# A minibinder against a HicB-like antitoxin domain

A helical tyrosine stood at the centre of the site, offering a ring to pack against and a hydroxyl for hydrogen bonding. It belonged to the target, a HicB-like antitoxin domain-containing protein from Companilactobacillus. All structures and binding effects described here were computed, and would need experiments to confirm them.

Target sequence: MKLIYPIVITQTADKAVPYLVEIPDFNGKTQGTSIFNAIQMARDYINLKVTDLEDNHKPIPDSNYYLPSINKPDIATLIDVDTTKYSKFE

Starting 90-residue minibinder: NLKDILSLLLRLFEEADDDDDDLTNIIQLFAPKQQRKAIFKAITAVNKEIKERLGGKVSKKKYAYYIARVLQALISGEDAQEVLDELLNE

Structure prediction before any mutation:
């Protein structure tokens, strides 16, 4: 399943967890050690949640192409998620 | 490490309080990448069993302790169901 969702990445003062990630369509939060890692963690988060929703026969949020409003220097971006690639090599 | 898992769970529960008992981020932080799907599925089932058997009869701190103990067992390859049964009979 190929999906698209917005995320918001915020830099923190915590050097051990420098980036927080919000995933609004899942009411989810994760983090990253870099912006690149934060995006990877967001994909991982969504894949875990989609797997759980499918296993429980619950609806998966539709793809969302709308970026939320943010304050500088936060980052809003769309990420692509392919759930078939995540589960292929369990 | 039980201490690290418990500390993060307690912070998450204090900040979110309600429906935001989101275990996905804990799995991302503490479960080995190759085991995340399997451990997430297992911990989700255990969480459901805890809520069914206790029905809100435990404090959030004790609930966090139960989840942390079971998650540690899953990661280390211990018998998570045996750990859960012992905890629920205390």
């Amino acid at each position: 399943m190929k999906l698209i969702y917005p995320i918001v990445i915020t830099q923190t003062a915590d050097k051990a967890v420098p980036y927080l990630v919000e995933i609004p369509d899942f009411n989810g939060k994760t983090q990253g050690t870099s912006i690149f890692n934060a995006i990877q963690m967001a994909r991982d988060y969504i894949n875990l949640k989609v797997t759980d929703l499918e296993d429980n026969h619950k609806p998966i949020p539709d793809s969302n192409y709308y970026l939320p409003s943010i304050n500088k220097p936060d980052i809003a971006t769309l990420i692509d998620v392919d759930t078939t690639k995540y589960s292929k090599f369990e | 490490n039980l201490k690290d898992i418990l500390s993060l769970l307690l912070r998450l529960f204090e900040e979110a309080d309600d429906d935001d008992d989101d275990l996905t981020n804990i799995i991302q932080l503490f479960a080995p990448k190759q085991q995340r799907k399997a451990i997430f599925k297992a911990i989700t089932a255990v969480n459901k069993e805890i809520k069914e058997r206790l029905g809100g009869k435990v404090s959030k701190k004790k609930y966090a302790y139960y989840i942390a103990r079971v998650l540690q067992a899953l990661i280390s390859g211990e018998d998570a169901q045996e750990v859960l049964d012992e905890l629920l009979n205390e």

That tyrosine, Tyr45, shared a helical surface of the target with Met41, Asp44, Leu48, Lys49, Asp52 and Asp55, beside a strand carrying Lys29, Thr30 and Gln31. The binder's second helix bridged the strand and Tyr45, while its third helix lay along Leu48 and the surrounding acids.

## The acidic edge of the target helix

Binder Lys41, in helix 3, only grazed target Asp55. With Lys41 to Arg, predicted binding was stronger. The arginine formed a salt bridge with Asp55 and rested against target Thr51, while binder Arg36 gained contact with target Leu48. The longer reach and broad charged tip of arginine probably suited the distance to the acid. This variant became the best design so far.

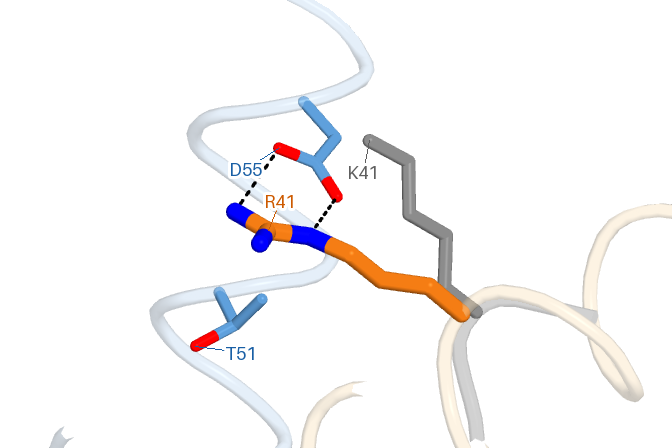
Binder Lys41 to Arg beside target Thr51 and Asp55, with the old side chain gray, the new one orange and target residues blue. In every panel, a dashed line is a polar contact in that particular model; the text counts only contacts that most of the models share.

## Between the target's strand and helix

Gln28 to His altered a residue in binder helix 2 that hydrogen-bonded to target Thr30, Asp44 and the Met41 backbone, and lay against Met41, Asp44 and Tyr45. The variant ranked far lower, and no reliable complex was predicted. A shorter, rigid ring probably could not reproduce the bonds by which the glutamine amide linked strand and helix.

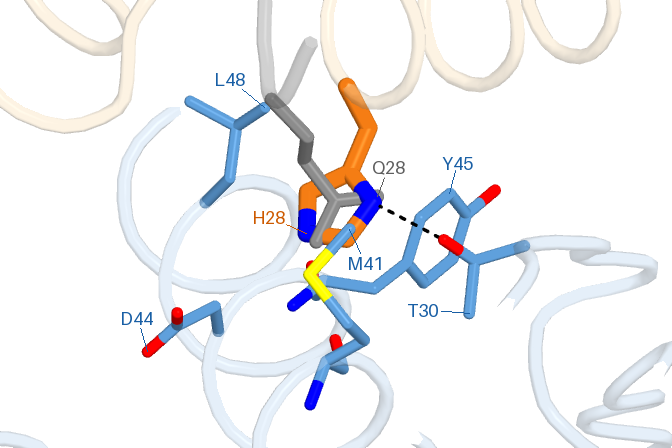
Binder Gln28 to His among target Thr30, Met41, Asp44 and Tyr45.

The neighbouring binder residue, Leu29, leaned on target Gln31. Leu29 to Ile made predicted binding much weaker and left the binder's placement uncertain. Isoleucine is just as hydrophobic but branches closer to the backbone, which may have disturbed the helix or its fit against the strand.

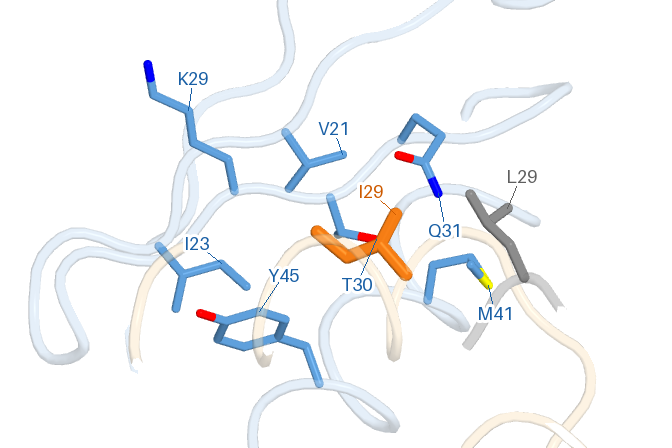
Binder Leu29 to Ile, overlaid on the earlier pose near target Lys29, Thr30, Gln31 and Met41.

Another variant combined Thr24 to Ser, Gln28 to Asp and Arg36 to Lys. Binder Thr24 had touched target Tyr45, Leu48 and Lys49, Gln28 had held its hydrogen-bond network, and Arg36 had paired with target Asp44 and contacted Leu48. The combination ranked far lower, with no dependable binding mode. Every replacement shortened a side chain, and Asp28 may also have repelled target Asp44, but the effects could not be separated.

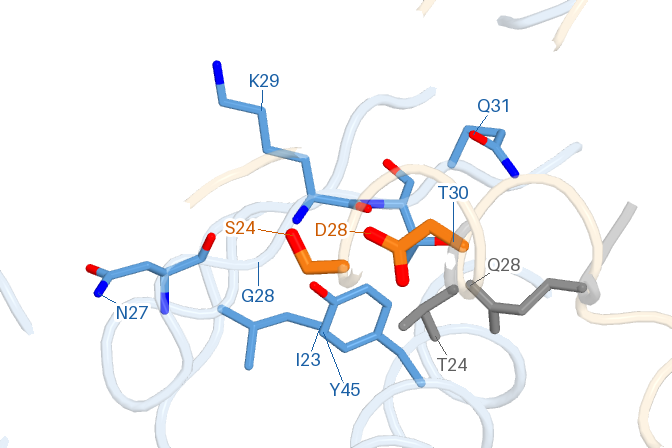
Binder Gln28 to Asp and Thr24 to Ser, overlaid on the earlier pose near target Thr30, Gln31 and Tyr45.

Gln28 to Phe, Leu29 to Phe and Phe40 to Tyr changed the binder's strand-facing pair and, in helix 3, the ring that covered target Leu48 and Asp52. Predicted binding was far weaker, and the binder could not be placed with confidence. Adjacent phenylalanines may have crowded the site while removing the glutamine's hydrogen bonds. The tyrosine's share remained unknown.

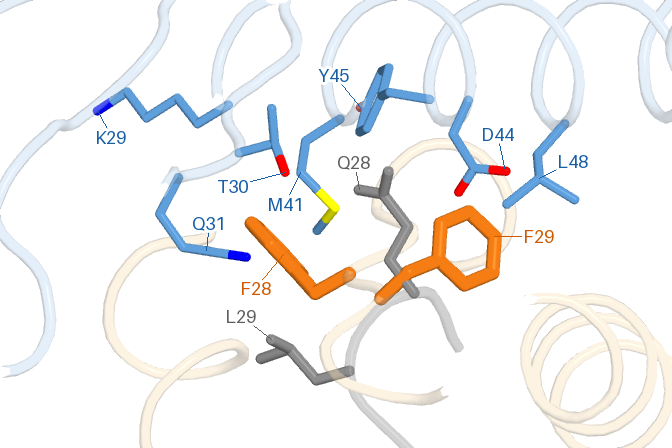
Binder Gln28 to Phe and Leu29 to Phe, overlaid on the earlier pose near target Thr30, Gln31, Met41 and Tyr45.

Asn25 to Tyr, Leu29 to Tyr and Thr44 to Asp came together. Binder Asn25 had hydrogen-bonded to target Thr30 and Gln31, Leu29 had met Gln31, and Thr44 had brushed target Asp52. This variant ranked much lower and gave no trustworthy complex. Bulky rings against the strand were one plausible cause, and a new negative charge near Asp52 was another.

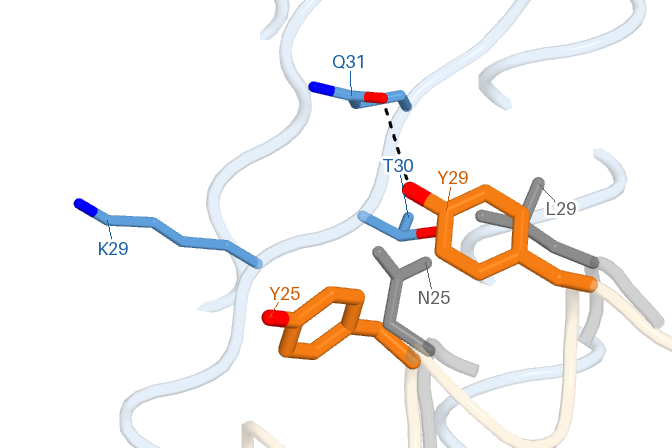
Binder Asn25 to Tyr and Leu29 to Tyr beside target Lys29, Thr30 and Gln31.

## Behind the binding face

Binder Tyr63, in helix 4, had no persistent contact with the target. Tyr63 to Arg ranked lower. The arginine made no lasting contact either, so the interface offered no explanation.

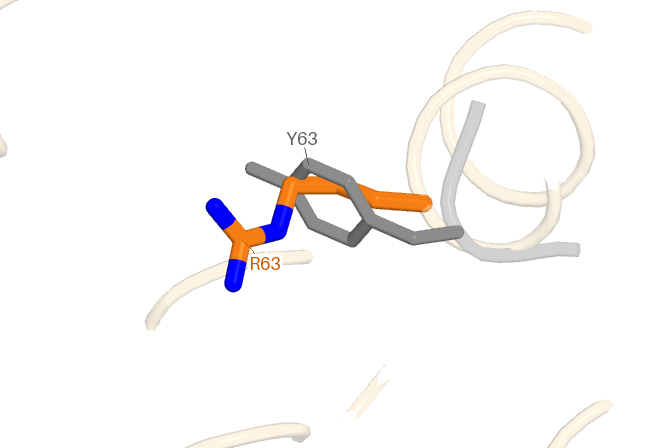
Binder Tyr63 to Arg, with the old binder overlaid on the new pose and no target residue close enough to draw.

## The strand and the surface around target Leu48

Asn25 to Gln, Gln34 to Glu and Phe40 to His changed the binder's hydrogen-bond partner for target Thr30 and Gln31, a glancing contact with target Glu90, and the ring over Leu48 and Asp52. Predicted binding weakened. Gln25 still bonded to Gln31 and lay against target Lys29 and Thr30, Glu34 had no stable partner, and His40 kept the ring's neighbours. Binder Thr44 gained a hydrogen bond to Asp52, but binder Asp22 lost its salt bridge to target Lys49. A more polar ring over Leu48 may have contributed to the decline.

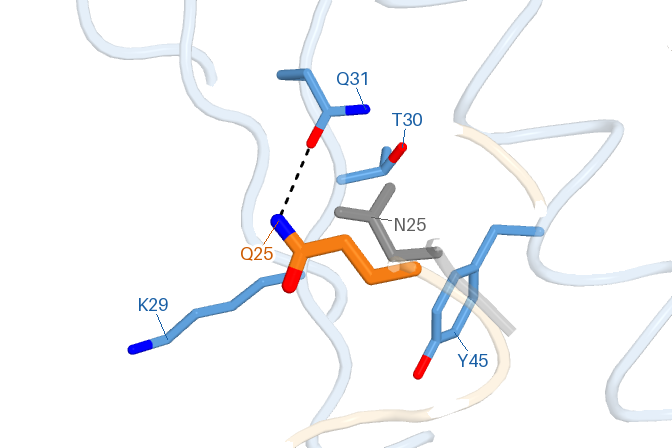
Binder Asn25 to Gln beside target Lys29, Thr30, Gln31 and Tyr45.

Asp22 to Met, Asn25 to Gly and Phe40 to Leu altered the same strand and ring contacts, plus a binder loop aspartate that hydrogen-bonded to target Tyr45 and paired with Lys49. The result ranked far lower. Met22 found no regular partner, Gly25 only skimmed target Lys29 and Tyr45, and Leu40 kept Leu48 but not Asp52. Binder Asp21 took over the Lys49 salt bridge and Gln28 reached Leu48, apparently too little to offset the losses. Glycine may also have loosened helix 2.

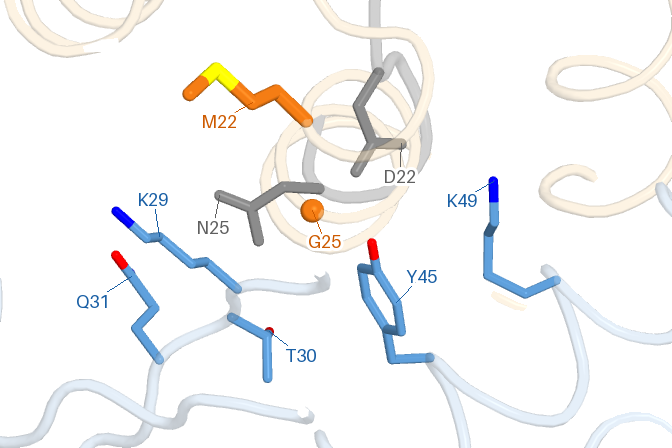
Binder Asn25 to Gly and Asp22 to Met near target Lys29, Thr30, Gln31, Tyr45 and Lys49.

## Binder helix 3 and its neighbours

Ala42 to Lys changed a position in binder helix 3 that did not consistently touch the target. It ranked higher and was carried forward alongside Arg41. Lys42 also stayed clear of the target, but contacts shifted elsewhere. Binder Asp21 replaced Asp22 in bonding to target Tyr45, Asn25 bonded to the backbone of target Lys29, and Asp22 and Thr24 let go of target Lys49. These shifts did not clearly explain the gain, although added positive charge may have suited the acidic target helix from a distance.

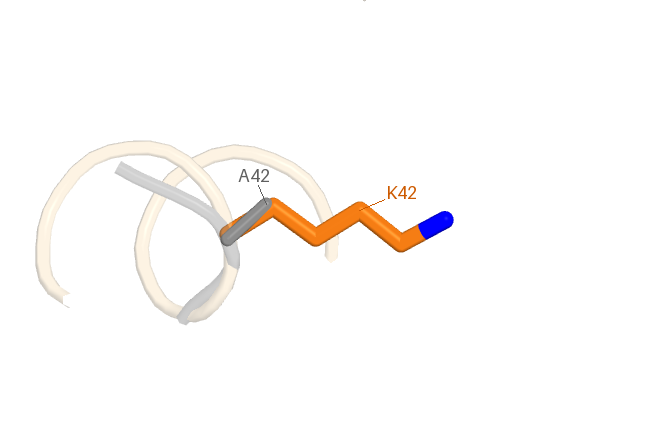
Binder Ala42 to Lys, with no target residue close enough to draw.

Asn25 to Leu, Lys37 to Asp and Phe40 to His followed. Binder Asn25 had bonded to the target Lys29 backbone, Lys37 had lain against target Thr51 and Tyr86, and Phe40 against Leu48 and Asp52. Predicted binding was weaker. Leu25 touched target Gln31, Asp37 kept only Thr51, and His40 retained the ring's partners. Binder Asp19 gained a salt bridge to target Lys29, and binder Leu29 reached target Val17 and Met41. However, binder Thr24 and Arg36 left Leu48, and Arg41 left Thr51, suggesting a looser fit along the target helix.

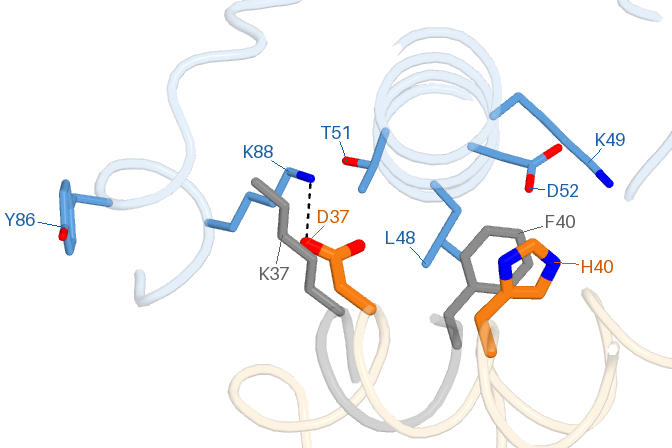
Binder Lys37 to Asp and Phe40 to His near target Leu48, Thr51, Asp52 and Tyr86.

Ala16 to Tyr, Ile27 to Tyr and Arg41 to Phe added aromatic rings to the binder. Loop residue Ala16 had no lasting target contact, Ile27 had grazed target Leu48, and Arg41 had engaged target Thr51 and Asp55. The variant ranked far below the best design so far, with no reliable arrangement of the chains. Phenylalanine could not keep the Asp55 salt bridge, and the tyrosines may have disrupted packing, but no single cause was isolated.

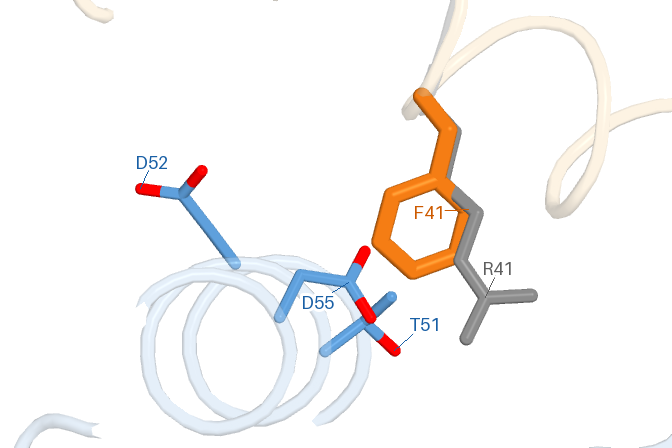
Binder Arg41 to Phe, overlaid on the earlier pose near target Thr51, Asp52 and Asp55.

## Opposite edges of the site

Asn25 to Ala, Lys48 to Arg and Tyr63 to Arg were combined. Binder Asn25 had bonded to the target Lys29 backbone, Lys48 in helix 3 had hydrogen-bonded to target Asn56, and Tyr63 had sat outside the interface. Predicted binding was stronger, and all three substitutions joined the best design so far.

Ala25 nestled against target Thr30 and made a backbone hydrogen bond to Gln31. Arg48 only brushed target Asp52 and Asn56, and Arg63 stayed unengaged. Binder Asp22 recovered its contacts with target Tyr45 and Lys49, while Asp21 released Tyr45 and Gln28 lost its packing against target Asp44 but kept the hydrogen bond. A small, helix-favoring alanine may have seated helix 2 better, though it was never tested alone. Arg63 had ranked lower by itself and may simply have been carried along.

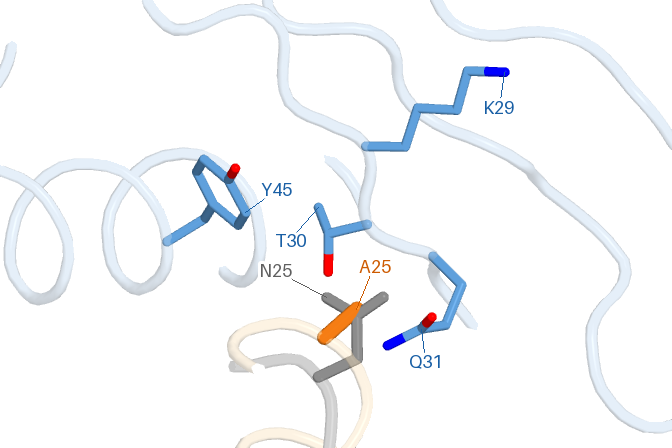
Binder Asn25 to Ala beside target Lys29, Thr30, Gln31 and Tyr45.

## Around binder Phe40

Binder Ile43, in helix 3, had no regular partner on the target. Ile43 to Leu weakened predicted binding. Leucine made no lasting contact either, so any cause was probably indirect, perhaps altered packing within the binder.

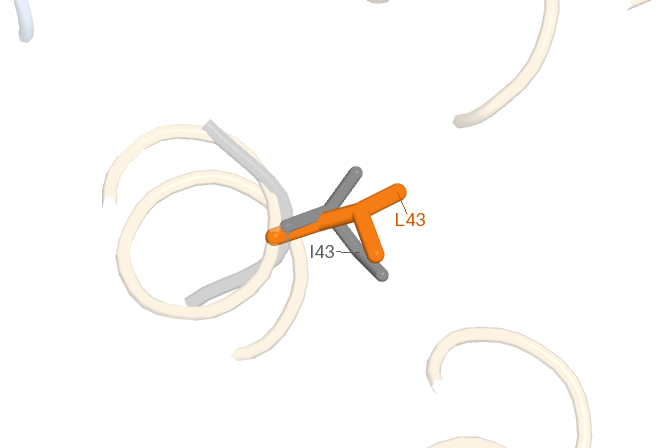
Binder Ile43 to Leu, with no target residue close enough to draw.

Gln34 to Glu, Phe40 to His and Ala80 to Gly changed the binder's light contact with target Phe89, its ring over target Leu48 and Asp52, and a helix 5 position outside the interface. The variant ranked lower. Glu34 still grazed Phe89 and Gly80 remained apart, but His40 kept only Leu48, and binder Arg41 slipped off target Thr51. Poorer packing along helix 3 was a plausible reason.

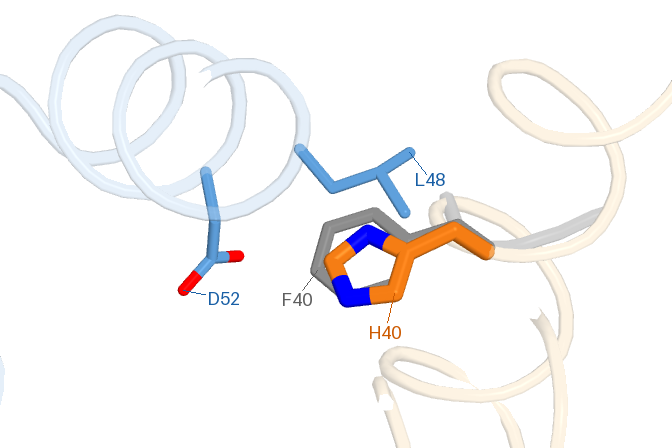
Binder Phe40 to His beside target Leu48 and Asp52.

Phe13 to Ala in binder helix 1 was combined with Gln34 to Glu and Val46 to Ala in helix 3. Of the old residues, only Gln34 had even a slight steady contact, with target Phe89. Predicted binding was much weaker. Glu34 kept that contact, but binder Ala25 lost its hold on target Thr30 and Gln31. Trimming hydrophobic side chains may have hollowed the core that positioned the binding helices, although a contribution from Glu34 could not be excluded.

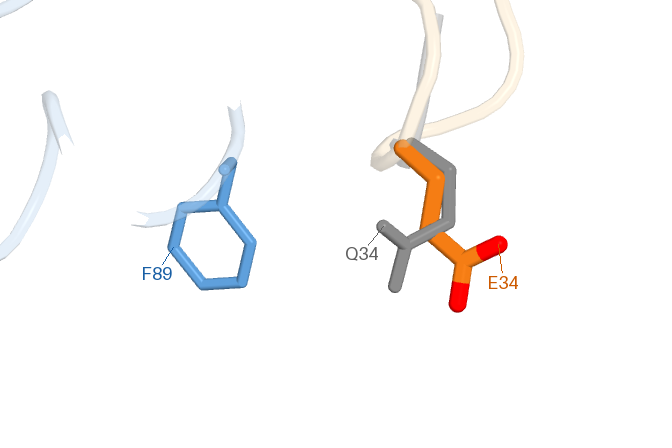
Binder Gln34 to Glu beside target Phe89.

Phe40 to His was then made alone, changing only the binder ring over target Leu48 and Asp52. It ranked lower. Histidine retained Leu48 but lost Asp52, and binder Arg41 again left target Thr51. The larger, less polar phenyl ring probably covered this patch better, which may partly explain the earlier variants containing His40.

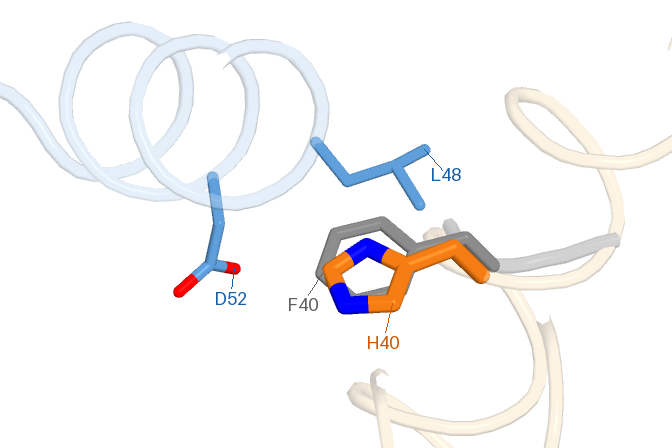
Binder Phe40 to His as a single substitution, near target Leu48 and Asp52.

## The pocket beside target Asp44

Gln28 to Arg replaced the binder amide that bonded to target Thr30, Asp44 and the Met41 backbone while resting against Met41 and Tyr45. Predicted binding was far weaker, and no convincing complex emerged. Although arginine can pair with an aspartate, it was probably too long for this pocket, and its side chain could not accept hydrogen bonds as glutamine's could.

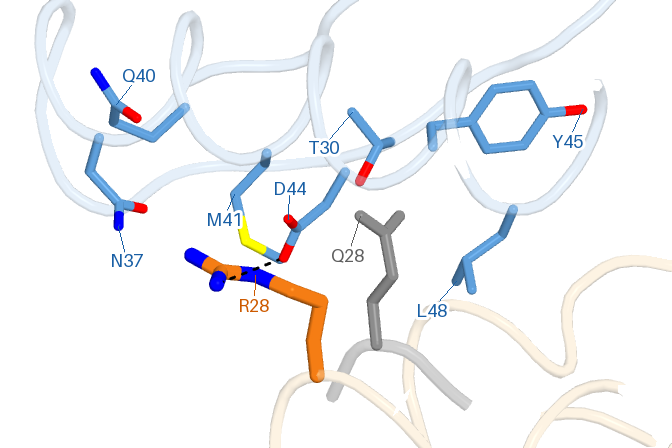
Binder Gln28 to Arg among target Thr30, Met41, Asp44 and Tyr45.

Gln28 to Leu put a nonpolar side chain of similar size into the same hydrogen-bond network. This variant ranked far lower. Leucine fitted against target Met41, Asp44, Tyr45 and Leu48 but offered no side-chain hydrogen bonds. Binder Ala25 lost its bond to target Gln31, and binder Arg36 and Arg41 lost packing against Leu48 and Thr51, respectively. Filling the space apparently could not replace satisfying its polar groups.

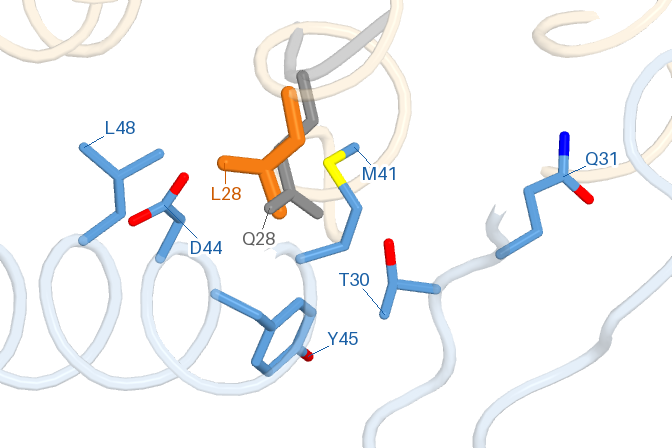
Binder Gln28 to Leu among target Thr30, Met41, Asp44, Tyr45 and Leu48.

## The whole interface

The best design overall carried Asn25 to Ala, Lys41 to Arg, Ala42 to Lys, Lys48 to Arg and Tyr63 to Arg. It ranked far higher than the starting design, and its interface was predicted with confidence.

Final sequence: NLKDILSLLLRLFEEADDDDDDLTAIIQLFAPKQQRKAIFRKITAVNREIKERLGGKVSKKKRAYYIARVLQALISGEDAQEVLDELLNE

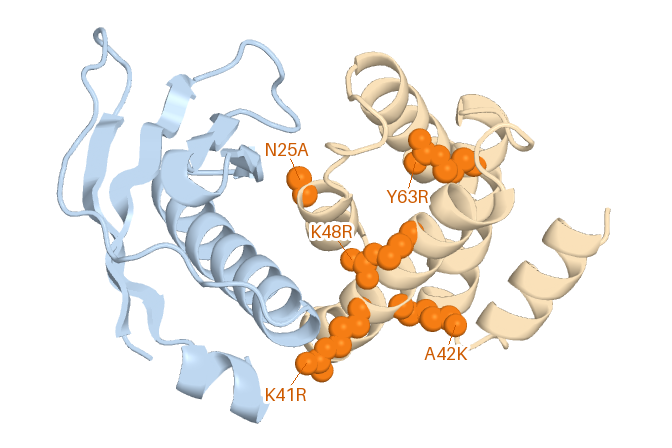
The final complex, with the target pale blue, the binder pale orange and side chains that differ from the start shown as orange spheres.

The predictions favored glutamine at binder position 28, linking target Thr30, Met41 and Asp44; every replacement tried ranked far lower. Around it, they favored leucine at 29 against target Gln31 and, on less direct evidence, alanine at 25 against the strand. The best design also retained Asp22 and Thr24 around target Tyr45, with Asp22 paired to target Lys49.

Along binder helix 3, the predictions favored phenylalanine at 40 over target Leu48, flanked by long, positive side chains: Arg36 for target Asp44, Lys37 against Thr51 and Tyr86, and Arg41 for Asp55. Lysine at 42 helped without a steady contact of its own. The changes to avoid were any loss of the Gln28 amide, isoleucine at 29, histidine at 40 and leucine at 43. Combined variants also argued against bulky rings beside the strand, added acids on helix 3, and smaller hydrophobic residues in the supporting body of the binder.